A lone arginine marks the site considered here, on a DUF3630 domain-containing protein from Alteromonadaceae. It sits at the start of a strand, just after a loop that holds a glycine and an alanine between acidic residues.

Target sequence: MQQLTTQSLTEALSLSDNGQLMINLPLPATPLAFTRLCEGLGKVFDQPPTELEWGADRAQARYLLPDMDLLLQAEWLCEAMWLTPSGYTQDYQNATEALQALLCRVANE

Starting binder, an 80-residue helical minibinder: SRLSPAEREELERLRGELAVLAPELEAVAGDPAKSPAIRKLAEKTARVIKELLSMDRSGQFFLDYHRELVEKSRAIIAAN

In silico complex, binder last:
């Protein structure tokens, strides 16, 4: 039985072969469900979601972490949800390294 | 985030492009020479374009969405 717990949300995160951080969960059926998912991930990242956007076939939220500005994106047409840094500290050489650090950090909690 | 004047001009250009691409996608959706998967993708994409164009919103989210949708639409139209 899948619930939006910190453990279940953390377990749904994985790096793809393309270096994107995928969220392997069914897409939310409603804007409220999307908001609740974003809030649950906020507990995983220890930062609340901000700038929630919903338009046409896409939804987005932002997380302002100490080391990166993280975007959660959902697209129903491609049936996918993923995380992308829109910016990160210069200590990372690329976005994939930032996402690897994030995944390692949340998995060790 | 707020768009620069150049980004706002780009958004208007992209909206014009999508207005042209939507009927082209509808033509793909009705083309019996195309696979069922391509026809369905074209139909859904055209509907998304029409919904997006009905919105009078701006900002980085919508600009990025318009950019990506133009690229996706052109790829679908070019698919054989």
């Amino acid at each position: 039985m899948q619930q939006l717990t910190t453990q279940s949300l953390t377990e749904a995160l994985s790096l793809s072969d393309n270096g994107q951080l995928m969220i392997n969960l069914p897409l939310p059926a409603t804007p409220l469900a999307f908001t609740r998912l974003c809030e649950g991930l906020g507990k995983v990242f220890d930062q609340p979601p901000t700038e929630l956007e919903w338009g046409a076939d896409r939804a987005q939220a932002r997380y302002l972490l100490p080391d990166m500005d993280l975007l959660l994106q959902a697209e129903w047409l491609c049936e996918a949800m993923w995380l992308t840094p829109s910016g990160y500290t210069q200590d990372y050489q690329n976005a994939t390294e930032a996402l690897q650090a994030l995944l390692c950090r949340v998995a060790n909690e | 985030s707020r768009l620069s004047p150049a980004e706002r001009e780009e958004l208007e250009r992209l909206r014009g492009e999508l207005a042209v691409l939507a009927p082209e996608l509808e033509a793909v959706a009705g083309d019996p020479a195309k696979s069922p998967a391509i026809r369905k993708l074209a139909e859904k994409t055209a509907r998304v374009i029409k919904e997006l164009l009905s919105m009078d919103r701006s900002g980085q989210f919508f600009l990025d969405y318009h950019r990506e949708l133009v690229e996706k639409s052109r790829a679908i139209i070019a698919a054989n």

All structures and outcomes below came from computer prediction, and none was tested experimentally. The starting binder could not be placed on the target with confidence. Each design was built from, and compared with, the best one so far, called the incumbent. Edits always refer to binder residues.

## Design 1

The thing to know about L41→I/R57→M/Y65→L is that it weakened the predicted interaction. The edits branched a side chain in helix 2, removed a loop charge and took an aromatic ring out of helix 3. Neither binder had a reliable pose, so contacts offered no explanation.

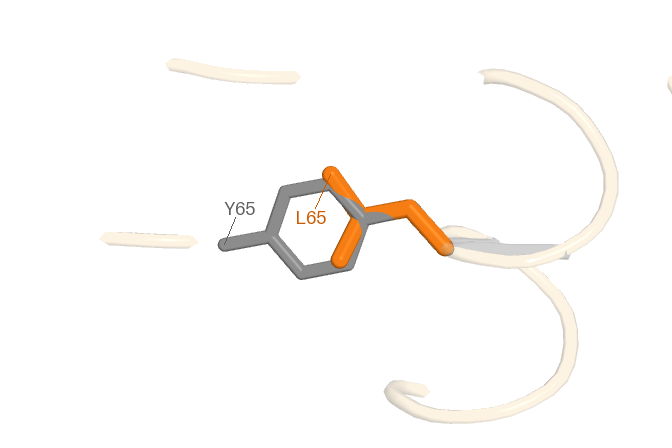
Y65→L, with the old binder laid onto the new pose and no target residue near enough to draw; close-ups show old side chains in gray, new ones in orange and target residues in blue. These views use one predicted model apiece and draw its polar contacts as dashes; the description keeps to bonds found in a majority of the models.

## Design 2

When F62→W was introduced, the computed verdict for binding was impairment. The edit enlarged an aromatic side chain in helix 3, but the binder's placement remained too uncertain to say what the larger ring met.

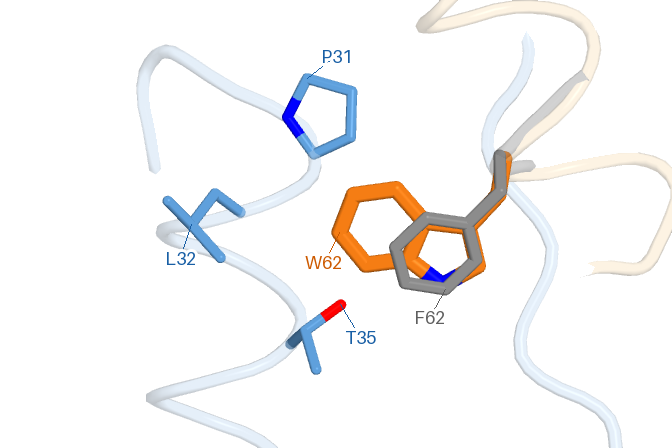
F62→W near target P31, L32 and T35, with the old binder laid onto the new pose.

## Design 3

Bearing V48→F, the binder was predicted to bind less strongly. A compact side chain in helix 2 became a bulky ring, with no dependable contacts before or after.

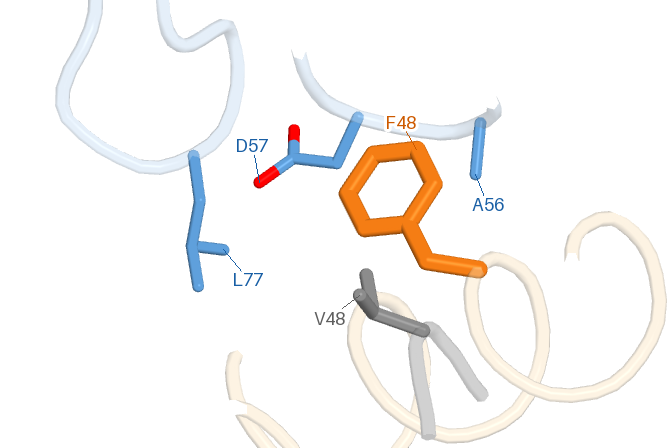
V48→F with target A56, D57 and L77.

## Design 4

V48→N weakened the modelled interaction. This time the same position became polar, and the pose was still unresolved. Valine had outperformed both an aromatic ring and an amide, suggesting that a small hydrophobic group suited the spot.

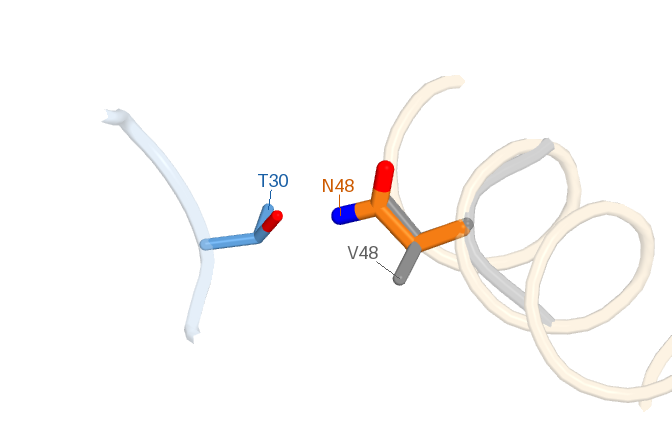
V48→N near target T30, with the old binder laid onto the new pose.

## Design 5

With V48→K/M55→S/Y65→R, the forecast was poorer binding. Two hydrophobic residues in helix 2 and the tyrosine in helix 3 gave way to charged or polar ones. Losing nonpolar surface may have mattered, but there was no trustworthy pose to show it.

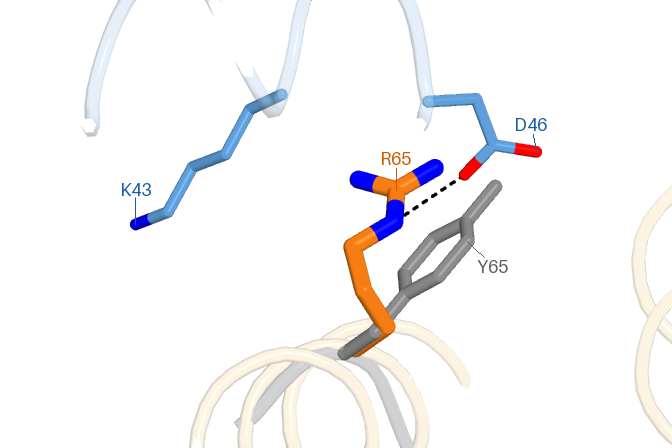
Y65→R near target K43 and D46, with the old binder laid onto the new pose.

## Design 6

Carrying K44→E/E68→K, the binder was expected to hold the target less tightly. The edits reversed one charge in helix 2 and one in helix 3, for reasons of net charge an even exchange. The complex stayed ill defined, and the starting binder remained the incumbent.

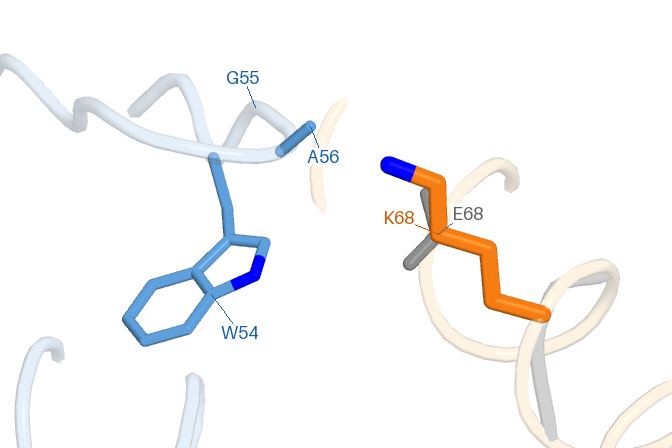
E68→K near target W54, G55 and A56, with the old binder laid onto the new pose.

## Design 7

T45→V/E68→D strengthened the predicted interaction and gave the new incumbent. A credible pose now emerged. Binder V45 in helix 2, with a methyl in place of threonine's hydroxyl, grazed target L77. Binder D68 in helix 3 lay against target R58 and formed a salt bridge with it.

Both pairings made chemical sense: a hydrophobic group beside a leucine, and a short acid beside an arginine. Neither edit was tried alone, so the credit could not be divided.

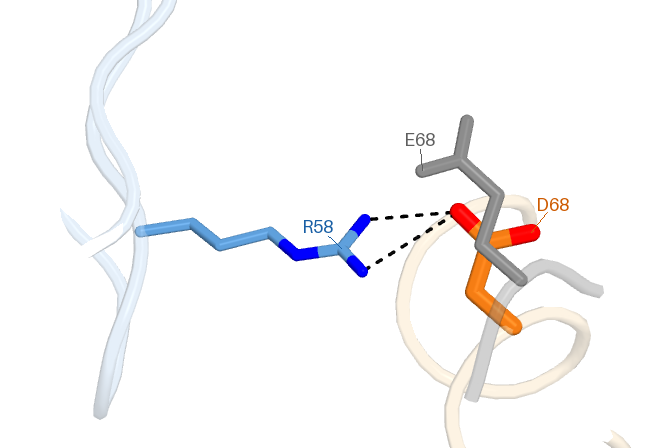
E68→D with target R58.

## Design 8

Once L11→E was introduced, the computed verdict was essentially no change. Neither the leucine nor the glutamate at this helix 1 position made lasting contact with the target, which probably explains the indifference. The edit was not kept.

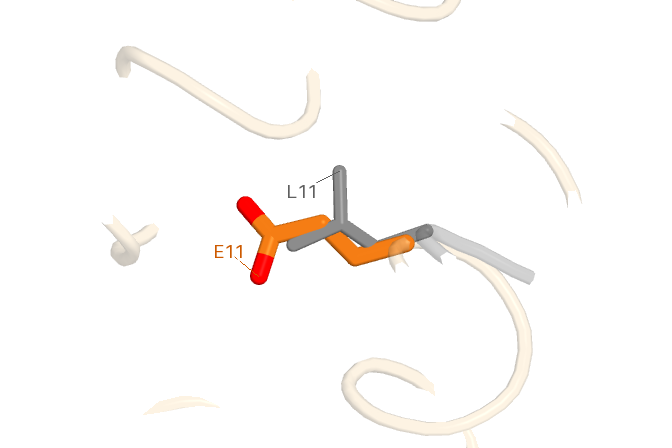
L11→E, with no target residue near enough to draw.

## Design 9

Bearing M55→V/Y65→F, the binder was predicted to bind far less strongly. In the incumbent, binder M55 at the end of helix 2 had rested on target G55. Binder Y65 had lain along target G55, D57 and R58, hydrogen bonding to the backbone of the last two.

The new design had no reliable pose. Phenylalanine lacks the hydroxyl for such bonds, and valine has less reach than methionine, so either edit could have been responsible.

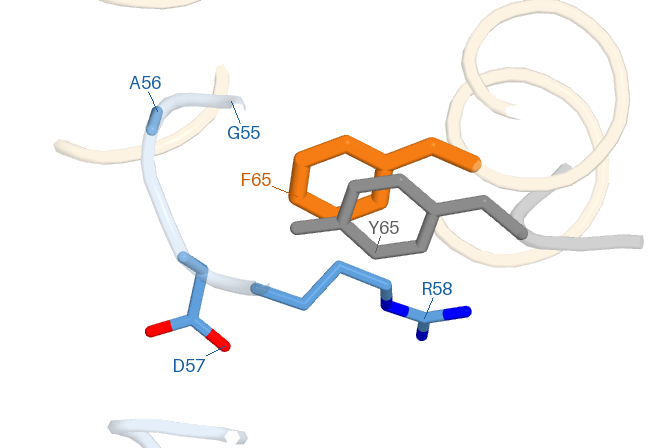
Y65→F with target G55, A56, D57 and R58.

## Design 10

The thing to know about F61→T is that it greatly weakened the modelled interaction. Binder F61 in helix 3 had spread across target E53, R58, A59 and Q60, bridging the loop and the strand. With threonine there, the binder could no longer be placed with confidence. A small polar side chain presumably could not cover the surface that the flat ring had buried.

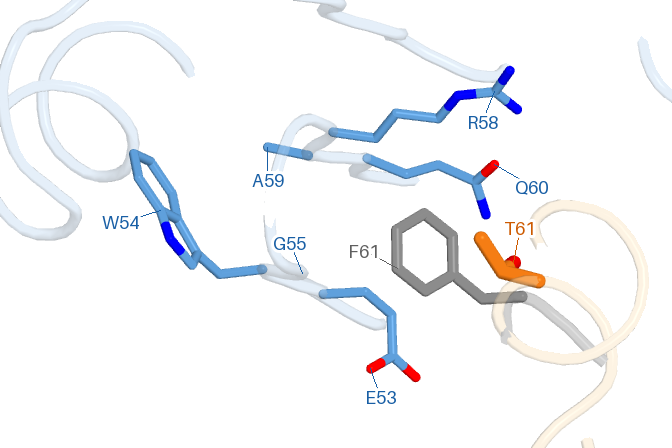
F61→T with target E53 through Q60, the variant laid onto the incumbent's pose.

## Design 11

When Y65→E was introduced, the predicted verdict was a large improvement, and this design became the incumbent. Tyrosine had hydrogen bonded to the backbone of target D57 and R58. Glutamate kept those bonds and added the backbone of A56, while nestling against G55, A56 and R58. A carboxylate can accept hydrogen bonds from several backbone NH groups at once, which likely made it a better match for this turn.

The surrounding interface shifted too. Binder V48 and L52 closed onto target A56, and binder R57 traded its salt bridge with target E53 for a hydrogen bond to the backbone of W54. Binder K44 lost touch with target L77, as did binder F62 with target G55.

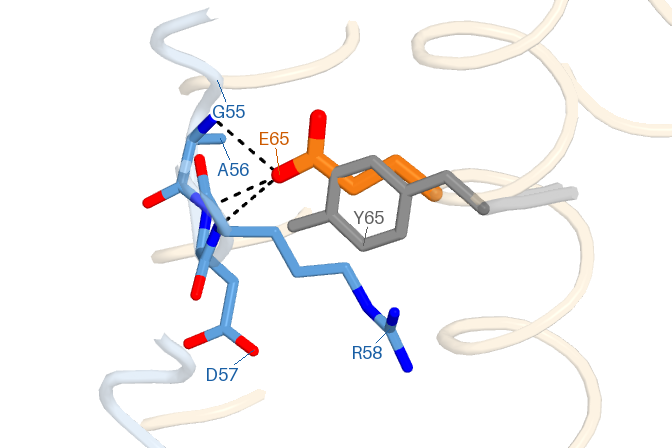
Y65→E with target G55, A56, D57 and R58.

## Design 12

With L52→M, the binder's computed binding strength was about the same. Methionine in helix 2 touched target A56 just as leucine had, although binder E65 no longer pressed against that alanine. Either hydrophobic side chain seemed adequate, and leucine was retained.

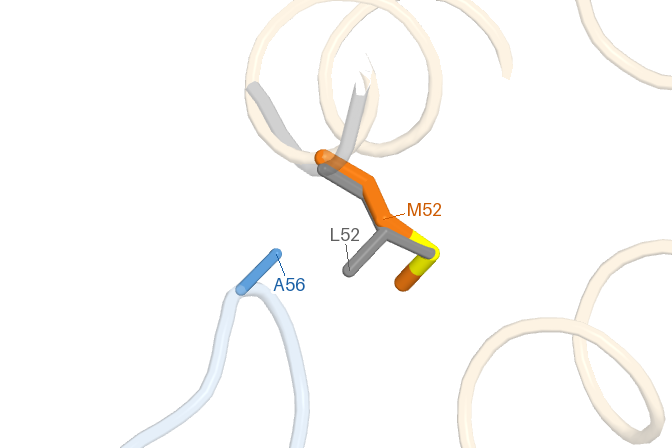
L52→M with target A56.

## Design 13

K44→R/I77→L sharply weakened the predicted interaction. Binder K44 had formed a salt bridge with target E79, whereas binder I77 in helix 3 had made no regular contact. Although both edits were conservative, the pose became uncertain. Arginine could in principle have paired with the same acid, so the contacts did not explain the loss.

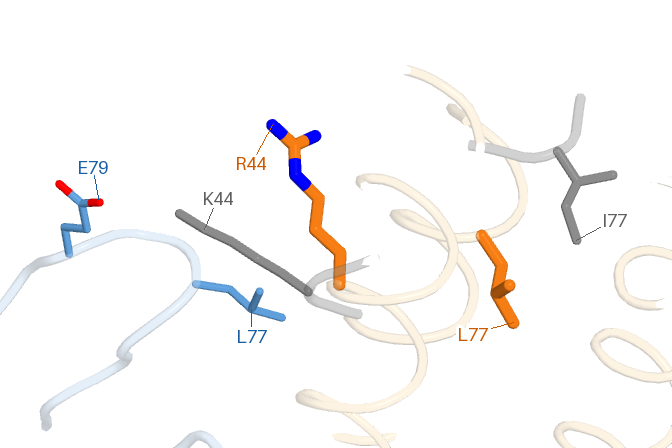
K44→R/I77→L with target L77 and E79, the variant laid onto the incumbent's pose.

## Design 14

With V48→T/F61→V in place, the forecast was severe impairment. Binder V48 had sat against target A56 and D57, and binder F61 had covered target E53, G55 and R58 through Q60. No dependable pose remained. Shrinking the ring was a plausible cause, given design 10, but the new hydroxyl at position 48 could also have contributed.

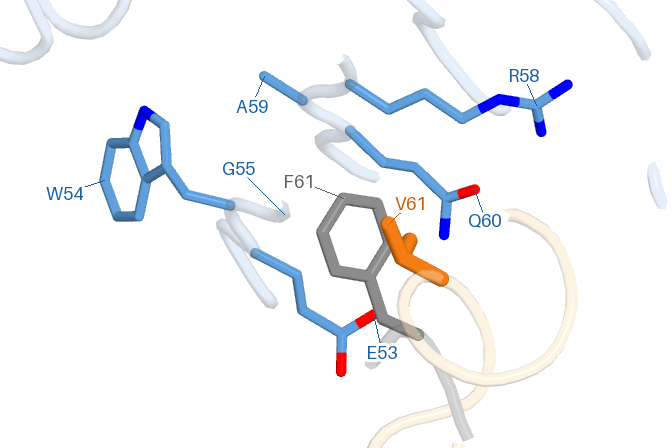
F61→V with target E53 through Q60, the variant laid onto the incumbent's pose.

## Design 15

Bearing K44→Y/F61→W, the binder was expected to bind much less strongly, and its placement became unreliable. Tyrosine could not reproduce the lysine's salt bridge with target E79. Tryptophan kept position 61 aromatic but may have been too large for the surface that phenylalanine had covered. The two effects could not be separated.

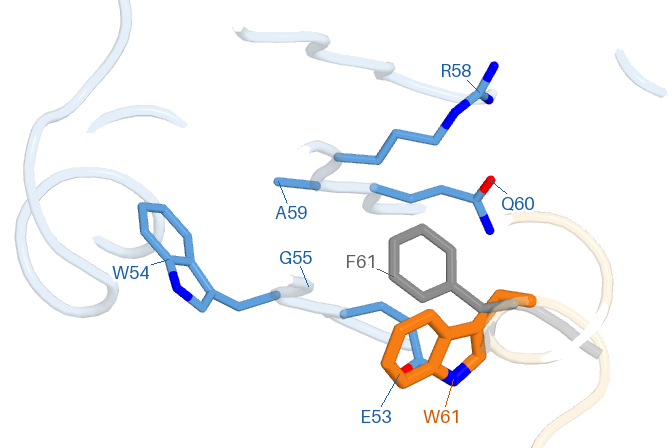
F61→W with target E53 through Q60, the variant laid onto the incumbent's pose.

## Design 16

The thing to know about E7→Q/R47→K/D56→G is that it strengthened the modelled interaction, and all three edits were carried forward. None of these positions, in helix 1, helix 2 and the following loop respectively, touched the target consistently before or after.

The changes appeared nearby. Binder F61 extended its reach to target W54 and binder F62 regained target G55, while binder R57 lost its hydrogen bond to the W54 backbone. Glycine may have let the binder's loop relax, or shedding two acids may have helped beside an acidic site. Any such effect was indirect and could not be assigned to one edit.

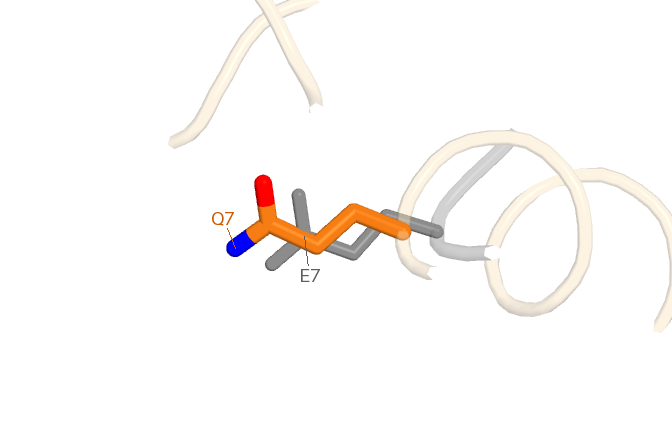
E7→Q, with no target residue near enough to draw.

## Design 17

When E51→N/K72→R was introduced, the computed verdict was weaker binding. Binder E51 in helix 2 had leaned on target A56, which the shorter asparagine only brushed. Binder K72 in helix 3 had touched target L77 and formed a salt bridge with E75, despite lying near the like-charged R58.

Arginine kept the L77 contact and avoided the close approach to R58, but lost the salt bridge. That loss, the looser contact with A56, or both may have accounted for the decline.

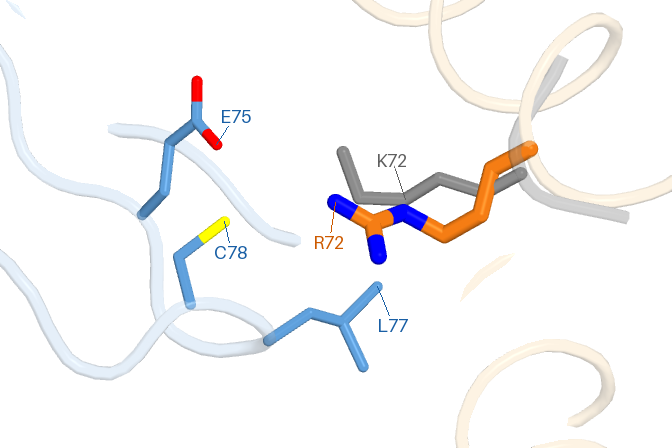
K72→R with target E75, L77 and C78.

## Design 18

Carrying M55→S/F61→A/K72→V, the binder was predicted to bind far more weakly. The edits removed the methionine covering target G55 and A56, the ring spanning the target's loop and strand, and the lysine paired with target E75. With all three shortened, no convincing pose was found, and no single edit could be blamed.

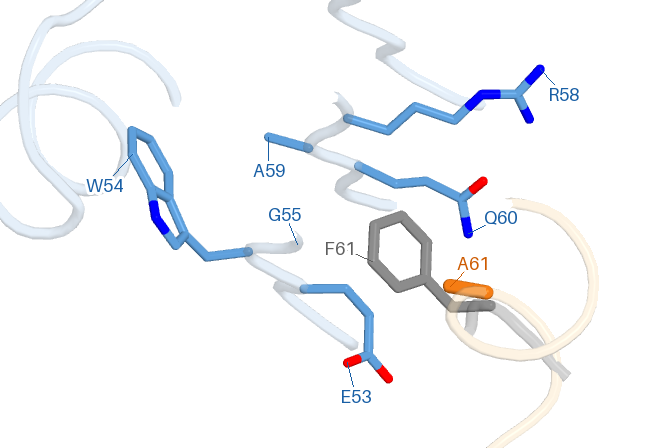
F61→A with target E53 through Q60, the variant laid onto the incumbent's pose.

## The resulting binder

Design 16 was the best overall, carrying E7→Q/T45→V/R47→K/D56→G/Y65→E/E68→D. Its predicted binding was far better than that of the starting binder, and its interface was modelled with confidence.

Final sequence: SRLSPAQREELERLRGELAVLAPELEAVAGDPAKSPAIRKLAEKVAKVIKELLSMGRSGQFFLDEHRDLVEKSRAIIAAN

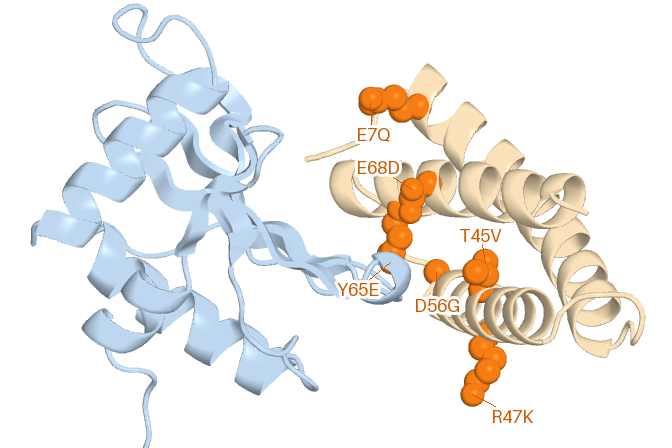
The whole final complex, with the target in pale blue, the binder in pale orange and side chains that differ from the start as orange spheres.

## What the target wants

The predictions favored a binder that gripped the target's E53–D57 loop and the adjoining strand with helices 2 and 3. The clearest preferences were glutamate at binder position 65, hydrogen bonding to the backbone of target A56, D57 and R58, and phenylalanine at 61, lying across loop and strand. Each was supported by a single edit.

Around these, the favored design covered target G55 and A56 with hydrophobic V48, L52, M55 and F62, helped by E51. Methionine served about as well at 52. Binder V45 met target L77, while binder D68 and K72 paired with target R58 and E75. These charged residues also lay near like charges on the target, so their exact reach probably mattered.

The predictions argued against shrinking F61, enlarging F62, or putting a bulky or polar residue at 48, although the evidence for 62 and much of that for 48 came before there was a reliable pose. Every design that replaced K44, M55 or K72, or put tryptophan at 61, also fared worse, but always alongside other edits, so these were weaker grounds for caution.